The target is a VapB-type antitoxin from Thermoprotei, or possibly one domain of it: MEPIKIKLSTGREVEINDDTVKILNKYVRTQMTLEELAKELGLNGWEEAYDLIKQVPAWIMWYPETIYKRS

The starting binder is a nanobody (VHH) of 121 residues: QVQLQESGGGVVGPGGSLRLACAFSGRTDGIFSVAWFRQTPGEERDFVAAIRWSDGDASYGDFVEGRFTITRDNAKNTVNLQMNFLKPEDTADYYCAAAVFDREGRLSSYWGQGTQVTVSS

Residues are numbered sequentially along each chain, not by an antibody scheme. All structures and binding effects here are model predictions, and experiments might show otherwise.

The site is largely helical and centres on target W62, which is surrounded by binder S33, A35, F37, F47, A50, A97 and A99. On one side, the binder's CDR2 meets the target stretch from Q55 to W59. On the other, CDR3 covers target Y27, V28, Y50 and I53 and reaches the loop containing Q31 and T33. Each variant carries one binder mutation and is compared with the incumbent, the best design so far.

E104K, in CDR3, is predicted to be harmless but brings no gain, so the starting design remains the incumbent. The glutamate only grazes target T33, and the lysine only grazes L34. Neither the charge reversal nor a lost contact between binder L107 and target V28 has an evident net effect.

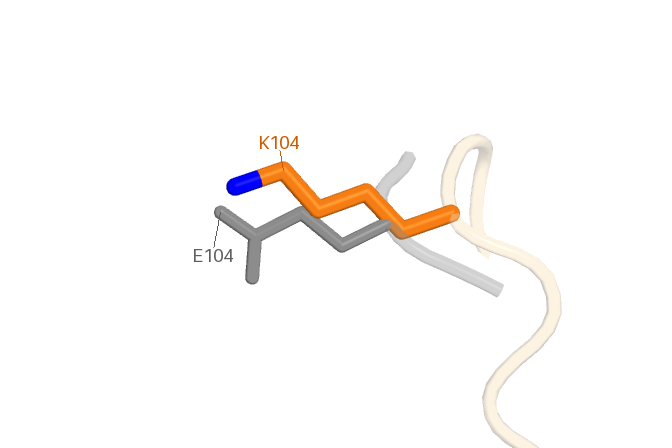
Binder mutation E104K, with the old side chain in gray and the new in orange; target residues, blue in close-ups, are too distant to appear here. Only one of the repeated predictions is pictured each time, with dashes for its possible hydrogen bonds; the discussion ignores those that don't recur across predictions.

S109Q, also in CDR3, comes out ahead in the prediction and is carried forward. The serine's hydrogen bond to the backbone of target V28 gives way to glutamine packing against target W62. Reaching that large ring with a longer side chain may be worth more than the bond it replaces.

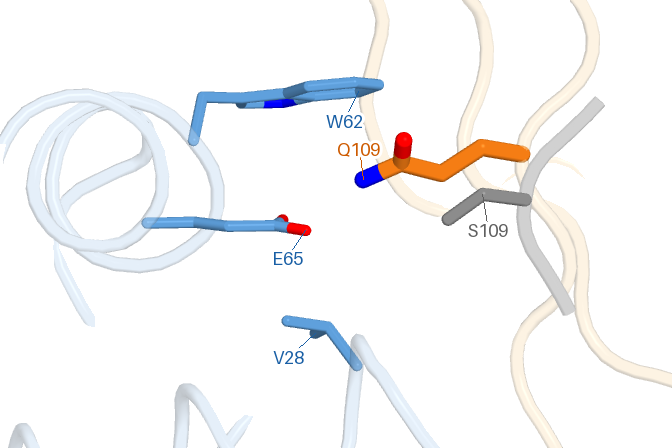
S109Q with target V28, W62 and E65.

The CDR3 mutation F101M is predicted to be helpful and joins S109Q in the incumbent. Phenylalanine lies against target Y50 and I53, whereas methionine keeps only Y50, but a backbone-to-backbone hydrogen bond appears between binder E104 and target L34. The flexible methionine plausibly lets the loop settle into a better position.

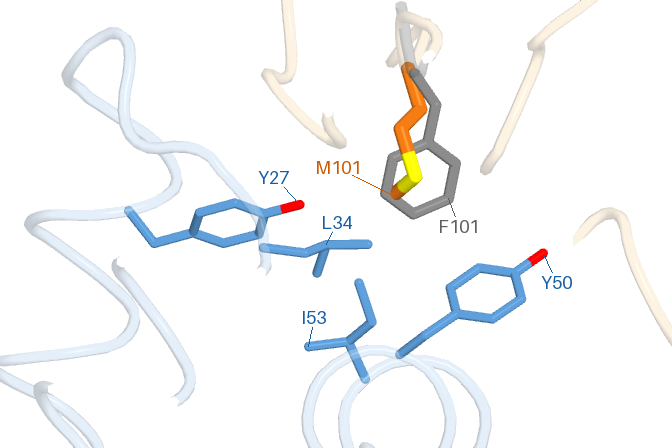
F101M with target Y27, L34, Y50 and I53.

R106S scores level with the incumbent and is not kept. This CDR3 arginine hydrogen-bonds to the backbone of target Q31 and rests against Q31 and T33. Serine gives up T33 but bonds to the backbones of both Q31 and M32, which may offset its shorter reach.

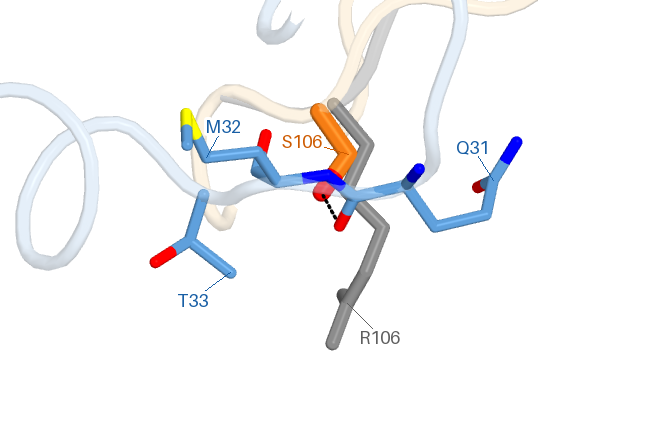
R106S beside target Q31, M32 and T33.

In CDR2, S59V leaves the prediction essentially unchanged and is set aside. Valine retains the serine's contact with target W59 and adds A58, while binder R52 loses its packing against target K54.

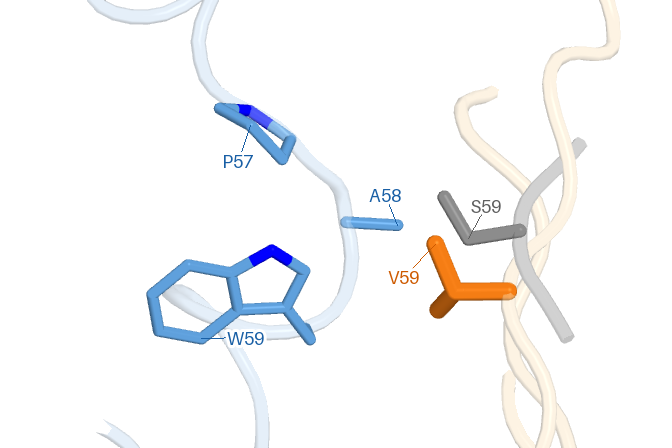
S59V with target P57, A58 and W59.

A35M, in CDR1, is predicted to be neutral, and the alanine stays. Both side chains touch target W62. With methionine, binder S59 gains target A58 and binder L107 gains W62, but binder A50 and A97 lose those respective partners, and R52 loses its bond to the target Q55 backbone. The added bulk seems mainly to redistribute contacts.

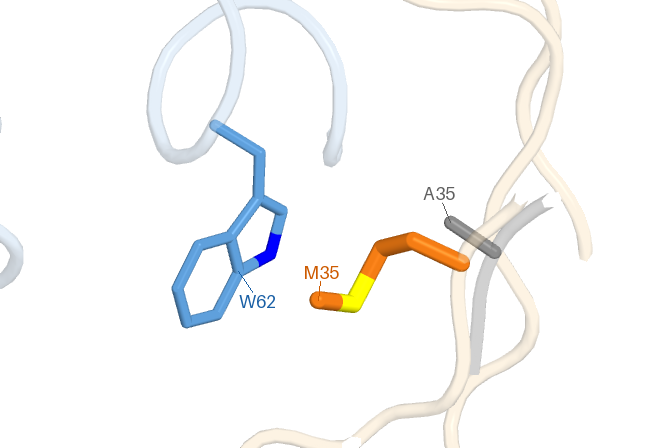
A35M next to target W62.

The E104Q variant comes out even with the incumbent and does not replace it. The hydrogen bond to target L34 survives removal of the charge, as is reasonable for a bond between backbone atoms.

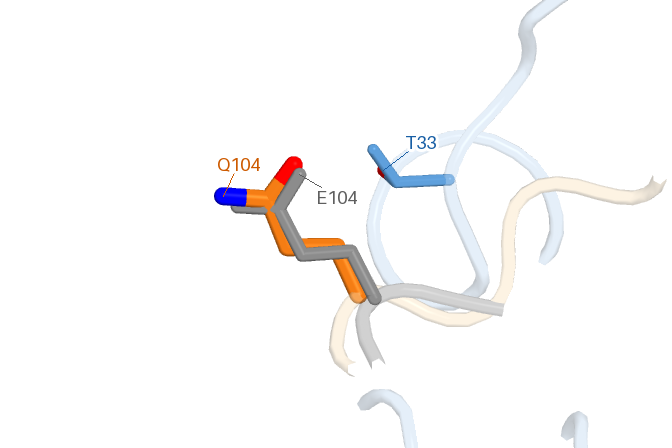
E104Q with target T33.

R106L is predicted to be harmful and is discarded. Leucine keeps contact with target Q31 and T33 and adds M32, but cannot make the arginine's hydrogen bond to the Q31 backbone. A hydrophobic side chain may be a poor partner for the polar backbone groups of this loop.

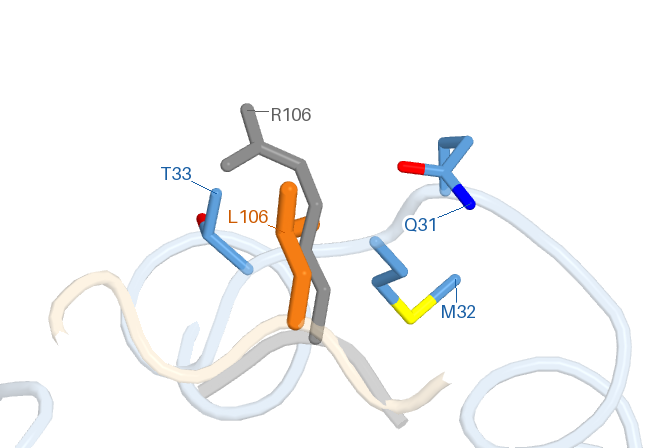
R106L against target Q31, M32 and T33.

With R106K the prediction holds steady, and arginine is retained. Lysine still lies along target Q31 and T33 but also lacks the hydrogen bond. That bond therefore appears dispensable, provided the side chain stays flexible and polar.

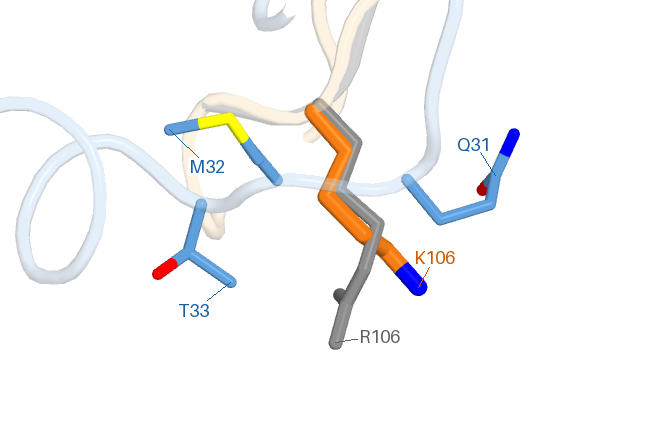
R106K with target Q31, M32 and T33.

R106Y scores below the incumbent and is dropped. Like leucine, tyrosine touches target Q31, M32 and T33 without bonding to the Q31 backbone, and here the bond between binder E104 and target L34 is lost too. Despite its hydroxyl, the rigid, largely nonpolar ring seems ill suited to this loop.

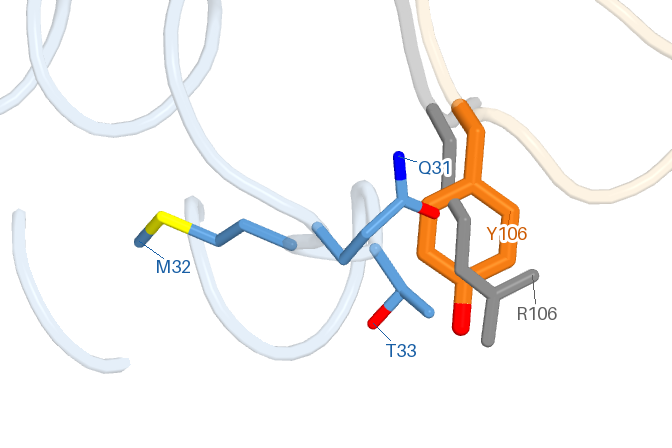
R106Y alongside target Q31, M32 and T33.

S33W, in CDR1, comes out behind in the prediction and is not adopted. Serine touches target W62 and hydrogen-bonds to it, whereas tryptophan forfeits the bond and spreads across I53, A58, M61 and W62. Binder F32 gains target Y50, but binder R52 loses its bond to the target Q55 backbone. Although contact is broader, the large ring probably crowds the interface.

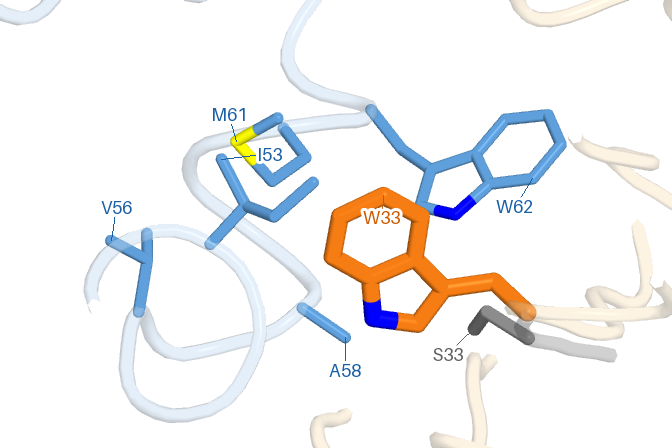
S33W among target I53, V56, A58, M61 and W62.

S59T is predicted to be harmless, without displacing the incumbent. Threonine meets target W59 as serine does, and binder R52 again loses its packing against target K54. A small branched side chain seems to offer no advantage here.

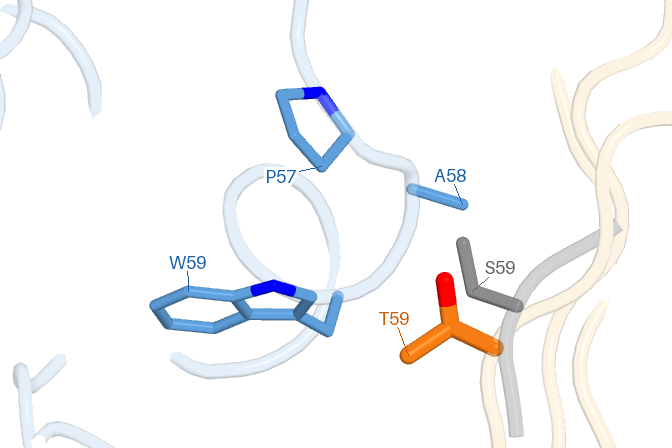
S59T near target P57, A58 and W59.

The E104D variant scores about the same as the incumbent, which stands. The shorter aspartate preserves the backbone bond to target L34 and adds packing against T33, to no evident benefit.

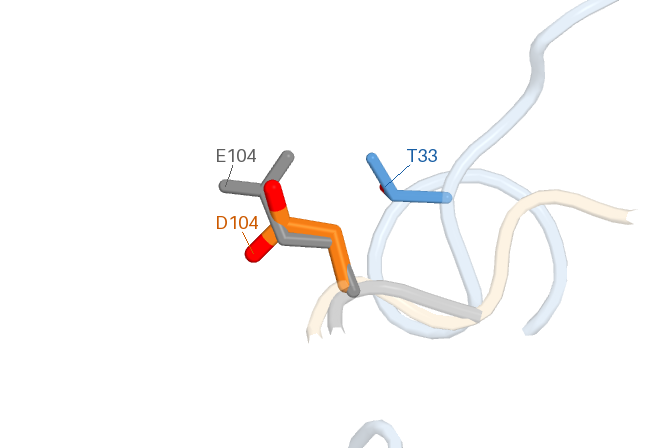
E104D beside target T33.

S33G comes out neither ahead nor behind and is left out. Glycine loses the hydrogen bond to target W62 and nearly all contact with it. Meanwhile, the backbone of binder L107 gains a bond to target Q31, and binder R52 no longer rests on target K54. This tolerance suggests that tryptophan's penalty at position 33 owes more to bulk than to the missing bond.

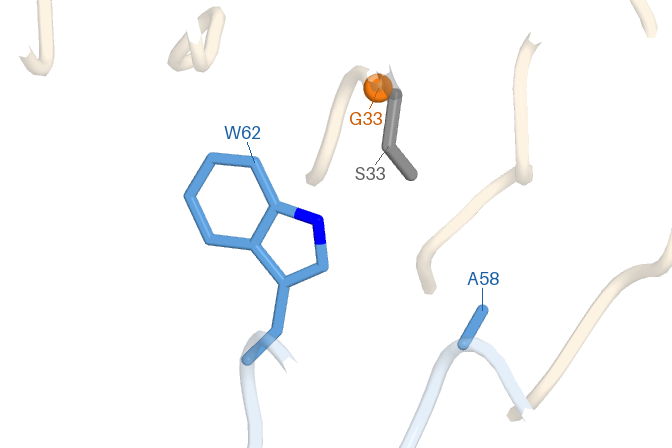
S33G with target A58 and W62.

V34I, in CDR1, makes no appreciable difference to the prediction, so valine remains. Either residue only brushes target W62, leaving the extra methyl group little apparent role at the interface.

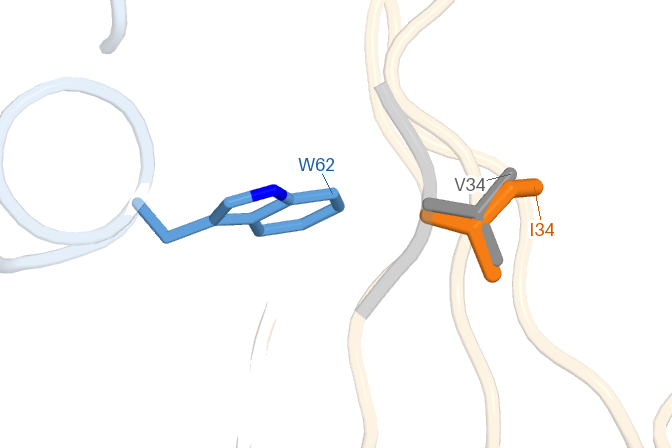
V34I with target W62.

In CDR3, A98S is predicted to be neutral and is not carried forward. Alanine and serine both sit at the limit of contact with target W62, and the new hydroxyl finds no bonding partner on the target.

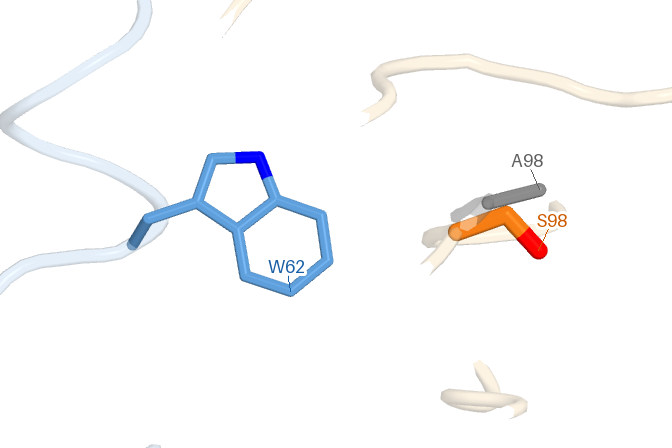
A98S with target W62.

V34M scores on a par with the incumbent and is passed over. Although longer, methionine engages target W62 as marginally as valine does, perhaps because this side chain faces into the nanobody.

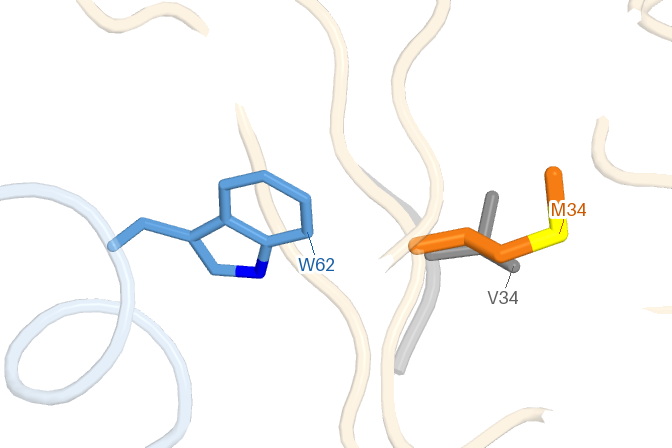
V34M with target W62.

A99L, in CDR3, scores above the incumbent and takes its place. Alanine touches only target W62, while leucine keeps that contact and extends to V28 and M61. Its branched, nonpolar side chain probably fills hydrophobic space that alanine leaves open.

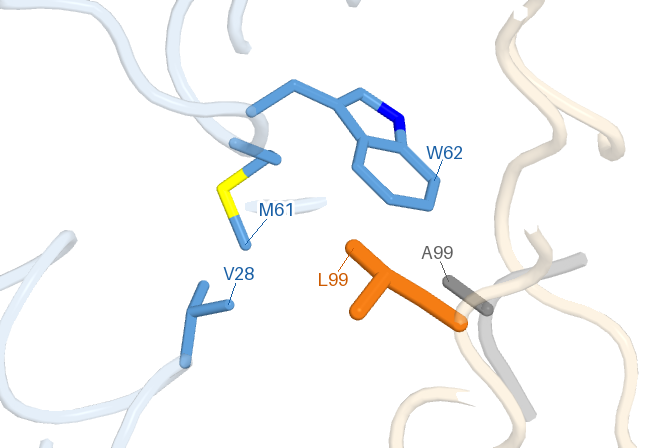
A99L with target V28, M61 and W62.

The best design overall combines S109Q, F101M and A99L: QVQLQESGGGVVGPGGSLRLACAFSGRTDGIFSVAWFRQTPGEERDFVAAIRWSDGDASYGDFVEGRFTITRDNAKNTVNLQMNFLKPEDTADYYCAALVMDREGRLSQYWGQGTQVTVSS

It comes out far ahead of the starting nanobody in the prediction, although confidence in its modelled interface is only moderate.

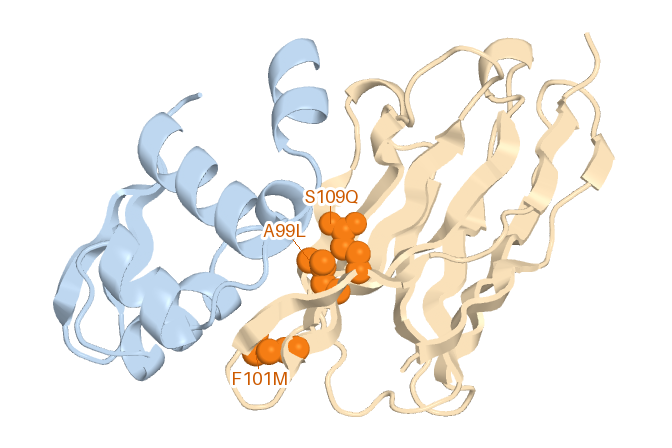
The final complex, with the target in pale blue, the binder in pale orange and the side chains changed by A99L, F101M and S109Q as orange spheres.

Against this target, the predictions favor a binder that encloses W62 in a mostly nonpolar pocket. Binder S33, A35, F37 and A97 line it, and leucine at 99 links it to target V28 and M61. Around it, hydrophobic side chains meet hydrophobic partners: binder F32 with target I53 and M61, binder F47 with target W59, and binder L107 with target Y27 and V28. Hydrogen bonds join binder R52 to the target backbone from K54 to V56, binder S59 to the backbone of target W59, and the backbone of binder E104 and G105 to target L34 and Y27, respectively. For residues never mutated, importance is inferred from contacts alone.

On the binder, the predictions also prefer methionine to phenylalanine at 101 and glutamine to serine at 109, though Q109's packing against target W62 does not persist in the final model, leaving the source of its benefit uncertain. They are indifferent to the substitutions tried at 34, 35, 59, 98 and 104. They favor keeping position 33 small and giving 106 a small polar or flexible charged side chain, and they disfavor tryptophan at 33 and leucine or tyrosine at 106, even though these touch more of the target.